Biochemist: The target is a bacterial THUMP domain-containing protein, or possibly one domain of it: MLQWNAIVCVHEHGWRTAFEKLGDYGILTKTSFLNVLFMKAEDMQMLLNRLRKDMEDDPASWSFLSRLIPVTNTFTFQSPEEFEKRAKEVVLNWVPKMAGCSFHVRMRRRGFKGKLSSQDEEGFLDGFLLEALEKTGKPGHISFDDPDAIIAVETVGSWAGLSLWNREDLHRYPFIRLD

The starting design is a 71-residue minibinder: MSIEELNRERKAHHRKKRREWVRDNAGKFTLPSLLKFLRAPYRTIVKNGEEDDYTDADHDDLLEFARSVFQ

How does it sit?

Structural biologist: Its first helix lies against target F144, I142, E122 and R106. Its second crosses target E12, L34 and N35, and the acidic loop that follows meets target R106, R109 and R110. Every structure and outcome here is computed, and none is measured.

Biochemist: The first trial is H14R. In the first helix, H14 rests against target R106. What is the expected effect?

Structural biologist: It is expected to enhance binding, so this becomes the parent sequence. Arginine still touches R106 and adds a salt bridge to target E122, which probably outweighs having two positive charges close together.

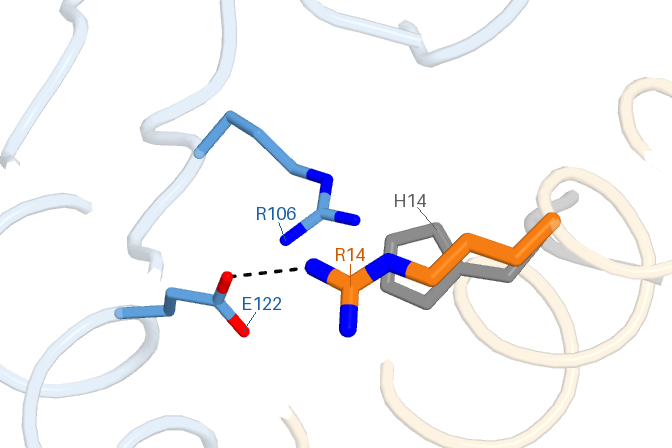
H14R beside target R106 and E122, with the old side chain gray, the new one orange and target residues blue. Here and below, any dashes link polar atoms that lie close in one sampled model; the text goes by what most predictions agree on, which may be fewer bonds.

Biochemist: Next is L6Y/F37G. L6, in the first helix, touches target I142 and F144, while F37, in the second, touches target H11. Harmful or helpful?

Structural biologist: Helpful, by prediction, and both are carried forward. Y6 keeps the leucine's contacts, reaches target G123 and D126, and hydrogen-bonds to D126 and the target E122 backbone. G37 has no lasting contact, and binder R10 loses its salt bridge to D126. A ring with a polar tip plausibly suits this partly greasy, partly acidic patch, but the two substitutions' contributions cannot be separated.

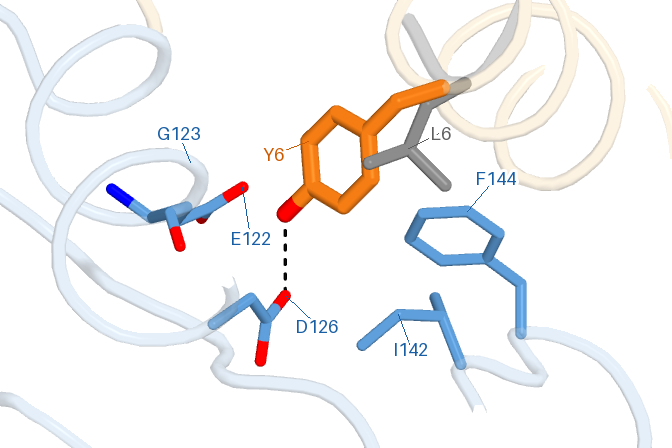
L6Y with target E122, G123, D126, I142 and F144.

Biochemist: If Y6N replaced that ring and its hydrogen-bonding hydroxyl, would binding get stronger?

Structural biologist: No, it is predicted to weaken greatly. Asparagine only grazes target I142 and F144 and makes neither hydrogen bond, though binder R10 regains target D126. Polarity without the ring's reach and surface seems insufficient.

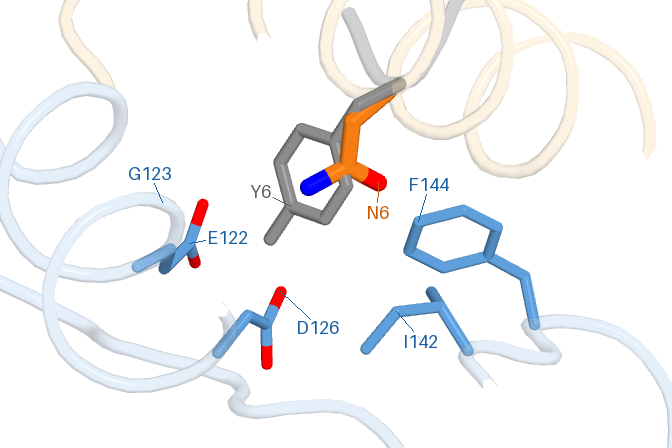
Y6N with target E122, G123, D126, I142 and F144.

Biochemist: H13, in the first helix, lies against target F144 and D145 and hydrogen-bonds to the F144 backbone. Is H13Y tolerated?

Structural biologist: Yes, with predicted affinity about unchanged, so histidine stays. Tyrosine makes the same contacts, suggesting that either polar ring serves.

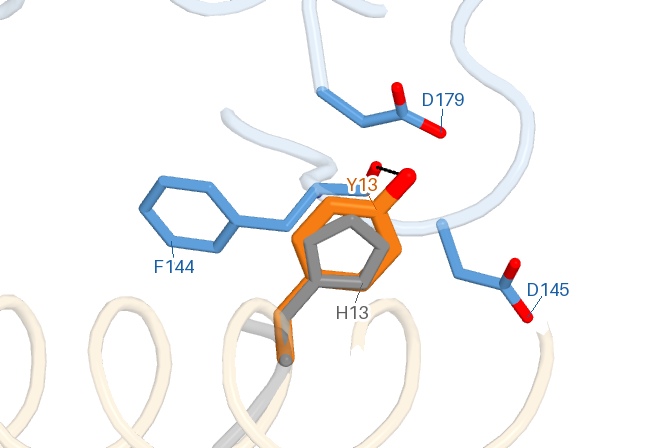
H13Y with target F144, D145 and D179.

Biochemist: Now R14A/D52F. R14 pairs with target E122. In the loop, D52 forms a salt bridge with target R109 and hydrogen bonds with target S117 and S118. Does this variant bind less well than the parent sequence?

Structural biologist: Yes, far less well in the model. Neither new residue holds a contact, and the binder shifts, with its E50 and E51 now pairing with target R108 and R109. Losing two charged anchors is the likely cause, though I cannot divide the blame.

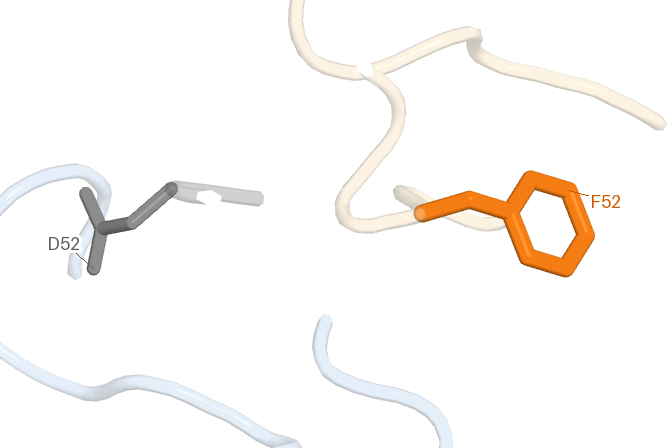
D52F with the old binder laid onto the new pose, and no target residue near enough to draw.

Biochemist: M1, at the binder's tip, has no persistent target contact. What should we expect of M1I?

Structural biologist: It is expected to diminish binding. Isoleucine has no persistent contact either, so the contacts leave this unexplained.

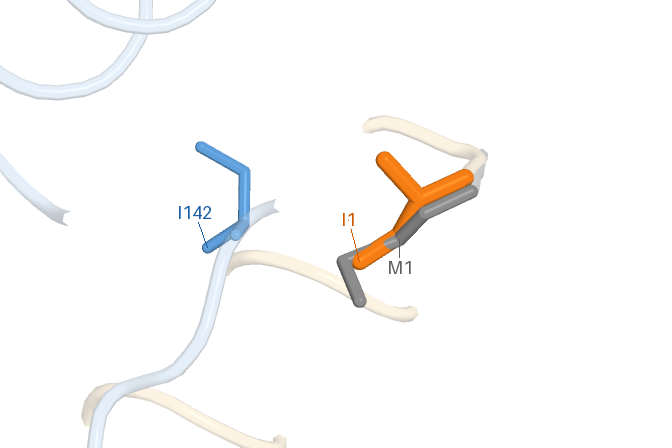
M1I with target I142.

Biochemist: R10, in the first helix, touches target Q119 and F144 and forms a salt bridge with target E122. Does R10W help or harm?

Structural biologist: The prediction is considerable harm. Tryptophan meets target H104, R106 and F144 and hydrogen-bonds to E122, but cannot supply the charge. Binder Y6 also loses target I142 and its bond to the E122 backbone, so the bulky ring may disturb its neighbor.

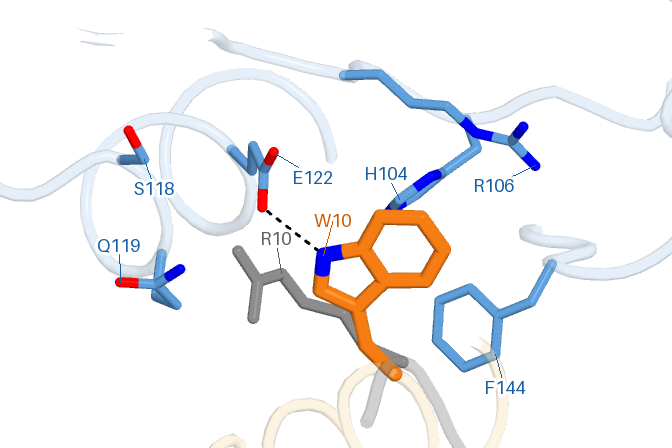
R10W with target H104, R106, S118, Q119, E122 and F144.

Biochemist: Further along that helix, K16 pairs with target D145. Would K16R strengthen binding?

Structural biologist: No, modelled binding stays about the same, and lysine remains. Arginine keeps the salt bridge, so either positive side chain appears adequate.

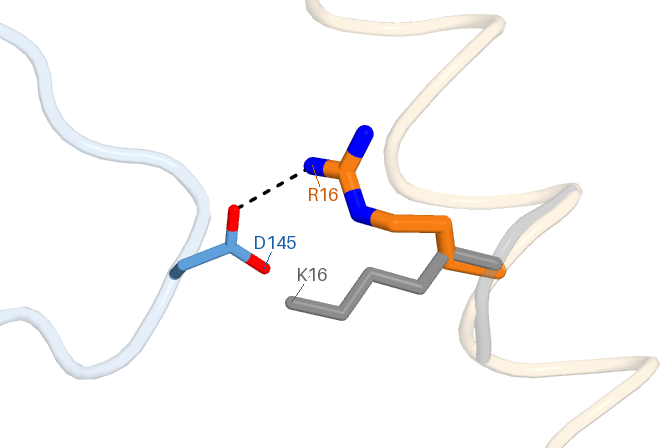
K16R with target D145.

Biochemist: E9, in the first helix, leans on target F144, and E51, in the loop, pairs with target R106. Can the binder take E9S/E51G without losing affinity?

Structural biologist: Yes, computed affinity is essentially level, though neither is adopted. Serine still touches F144, while glycine merely brushes target R109. Binder D53 takes over the salt bridge to R106, which may cushion the loss.

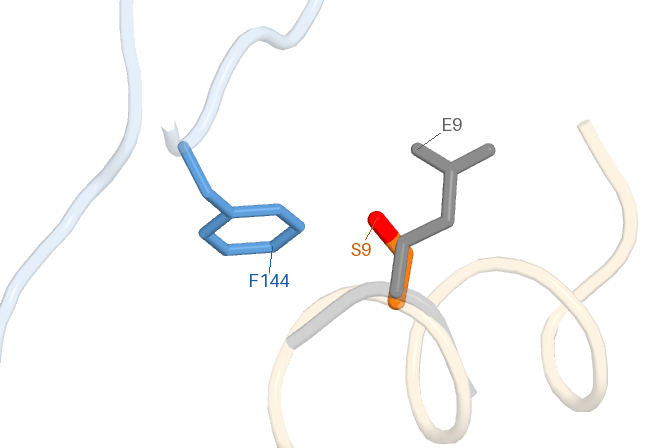
E9S with target F144.

Biochemist: What about Y6N/H13Y, replacing the tyrosine against target I142 and D126 and the histidine against target F144 and D145? Is that weaker than the parent sequence?

Structural biologist: Much weaker, as predicted. N6 retains only I142, Y13 lacks the bond to the F144 backbone, and binder K16 loses D145. Since H13Y alone is neutral and Y6N alone is very costly, position 6 is probably responsible.

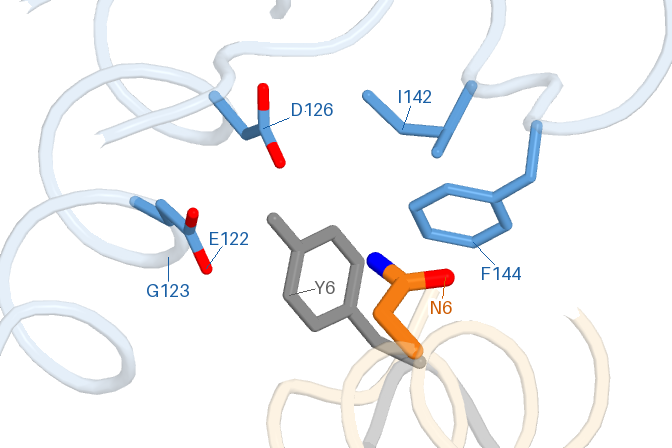
Y6N with target E122, G123, D126, I142 and F144.

Biochemist: P41, in the second helix, makes no regular contact with the target. What effect is expected from P41K?

Structural biologist: Binding is expected to improve, and K41 joins the parent sequence. Lysine sits near target R177, a like charge, which hardly explains a gain. Binder H13 does acquire a hydrogen bond to target D179. Removing proline may let the helix settle better, but that is an inference.

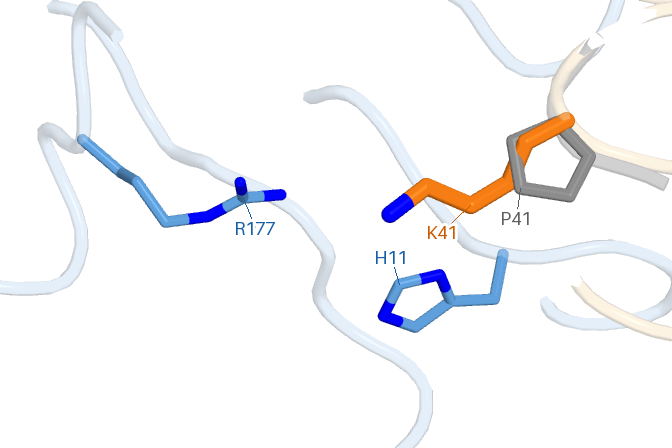
P41K with target H11 and R177.

Biochemist: In the same helix, A40 touches target E12 and K47 touches target L34. Is A40L/K47F helpful or harmful?

Structural biologist: Neither; it is predicted to be roughly neutral and is left behind. Each new side chain keeps the same partner, so the extra hydrophobic bulk apparently finds little more to cover.

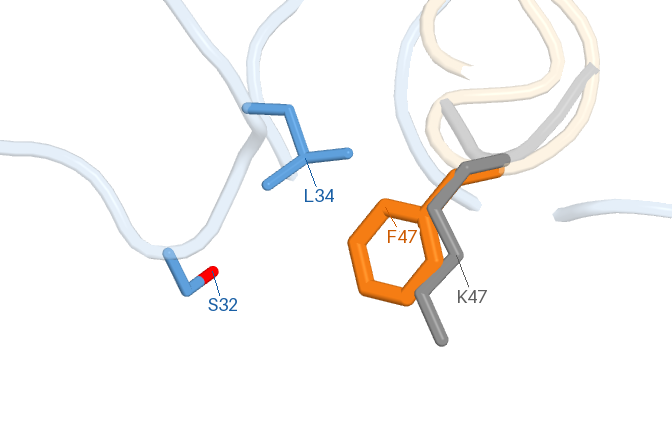
K47F with target S32 and L34.

Biochemist: Between them, R43 forms a salt bridge with target E12. Would binding be stronger with R43Y?

Structural biologist: No, it should stay about the same by prediction, and arginine is retained. Tyrosine gives up E12 and rests on target L34, perhaps an even trade of charge pairing for hydrophobic contact.

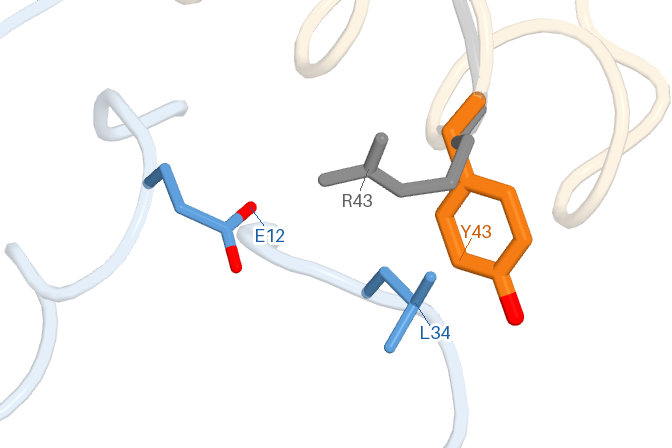
R43Y with target E12 and L34.

Biochemist: N48 ends that helix, touching target F33 and L34 and hydrogen-bonding to the L34 backbone. Is N48H tolerated?

Structural biologist: No, predicted affinity drops. Histidine keeps those interactions and adds contact with target R110 and a backbone hydrogen bond with target G111. However, binder T44 loses target L34 and N35, and binder A40 loses target E12. The larger ring may pry the helix away, so local gains can be costly nearby.

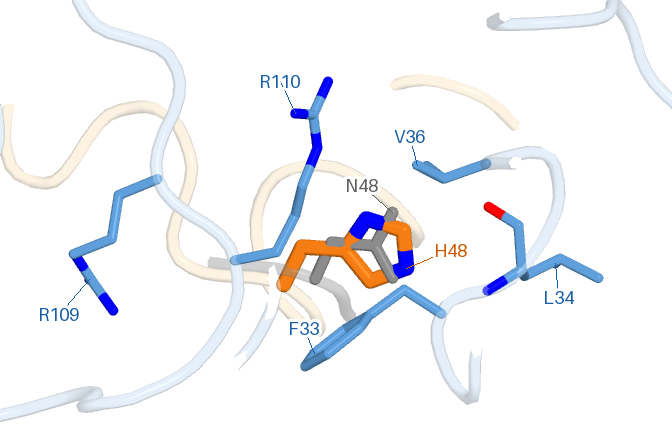
N48H with target F33, L34, V36, R109 and R110.

Biochemist: W21, in the first helix, just skims target R177. Does W21D bind less well than the parent sequence?

Structural biologist: No, about as well in the model, so tryptophan stays. Aspartate forms a salt bridge with R177, but binder H13 loses its packing against target D179. The changes may cancel, or an ion pair at the edge may be worth little.

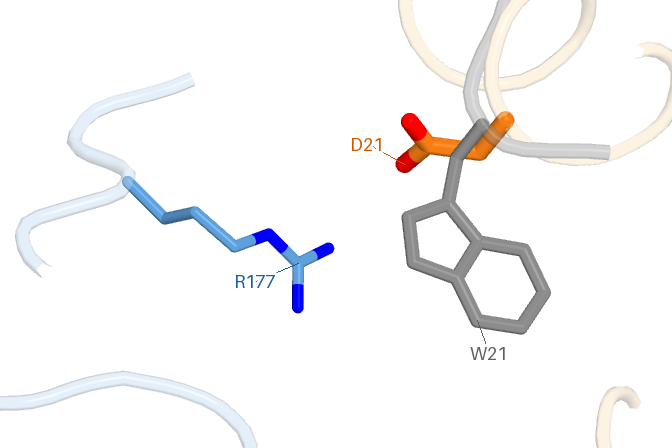
W21D with target R177.

Biochemist: And E9D, shortening the glutamate that leans on target F144? What do you expect?

Structural biologist: No appreciable effect on binding is expected, and glutamate stays. Aspartate also touches F144, as serine does, suggesting that this contact needs no long side chain.

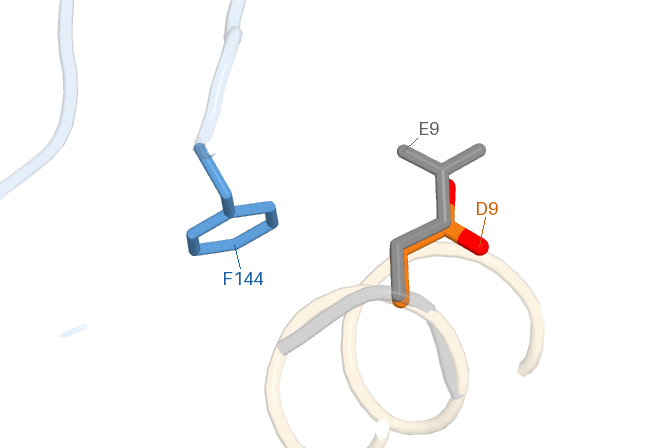
E9D with target F144.

Biochemist: Which design comes out best overall?

Structural biologist: The one carrying L6Y/H14R/F37G/P41K. It is predicted to bind far better than the start, with a confidently modelled interface: MSIEEYNRERKAHRRKKRREWVRDNAGKFTLPSLLKGLRAKYRTIVKNGEEDDYTDADHDDLLEFARSVFQ

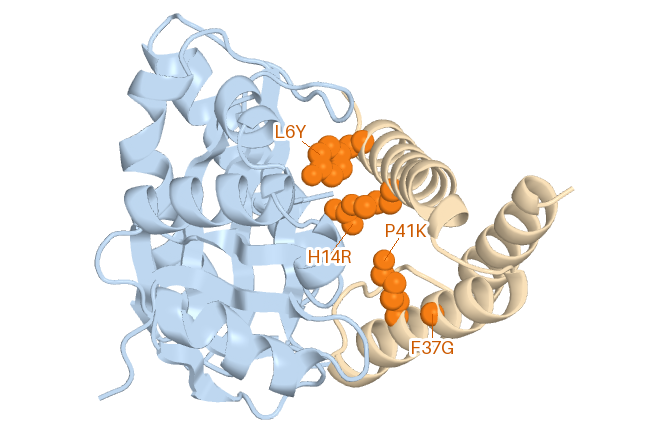
The final complex, with the target pale blue, the binder pale orange and side chains that differ from the start as orange spheres.

Biochemist: So what does this target want from a binder?

Structural biologist: In the first helix, the predictions favor tyrosine at 6, covering target I142 and F144 while hydrogen-bonding to target D126, and arginines at 10 and 14, pairing with target E122. Histidine or tyrosine serves at 13, and lysine or arginine at 16.

In the second helix, they favor lysine over proline at 41, and asparagine at 48, with binder T44 seated on target L34 and N35. They also favor keeping an acidic loop against the target's arginines, including binder D52, although its replacement is only seen alongside R14A.

Positions 9, 21, 40, 43, 47 and 51 accept the substitutions tried, some only as pairs, without predicted gain. The predictions argue against shrinking 6 to asparagine, putting tryptophan at 10 or histidine at 48, removing the charges at 14 and 52 together and, for unclear reasons, isoleucine at 1.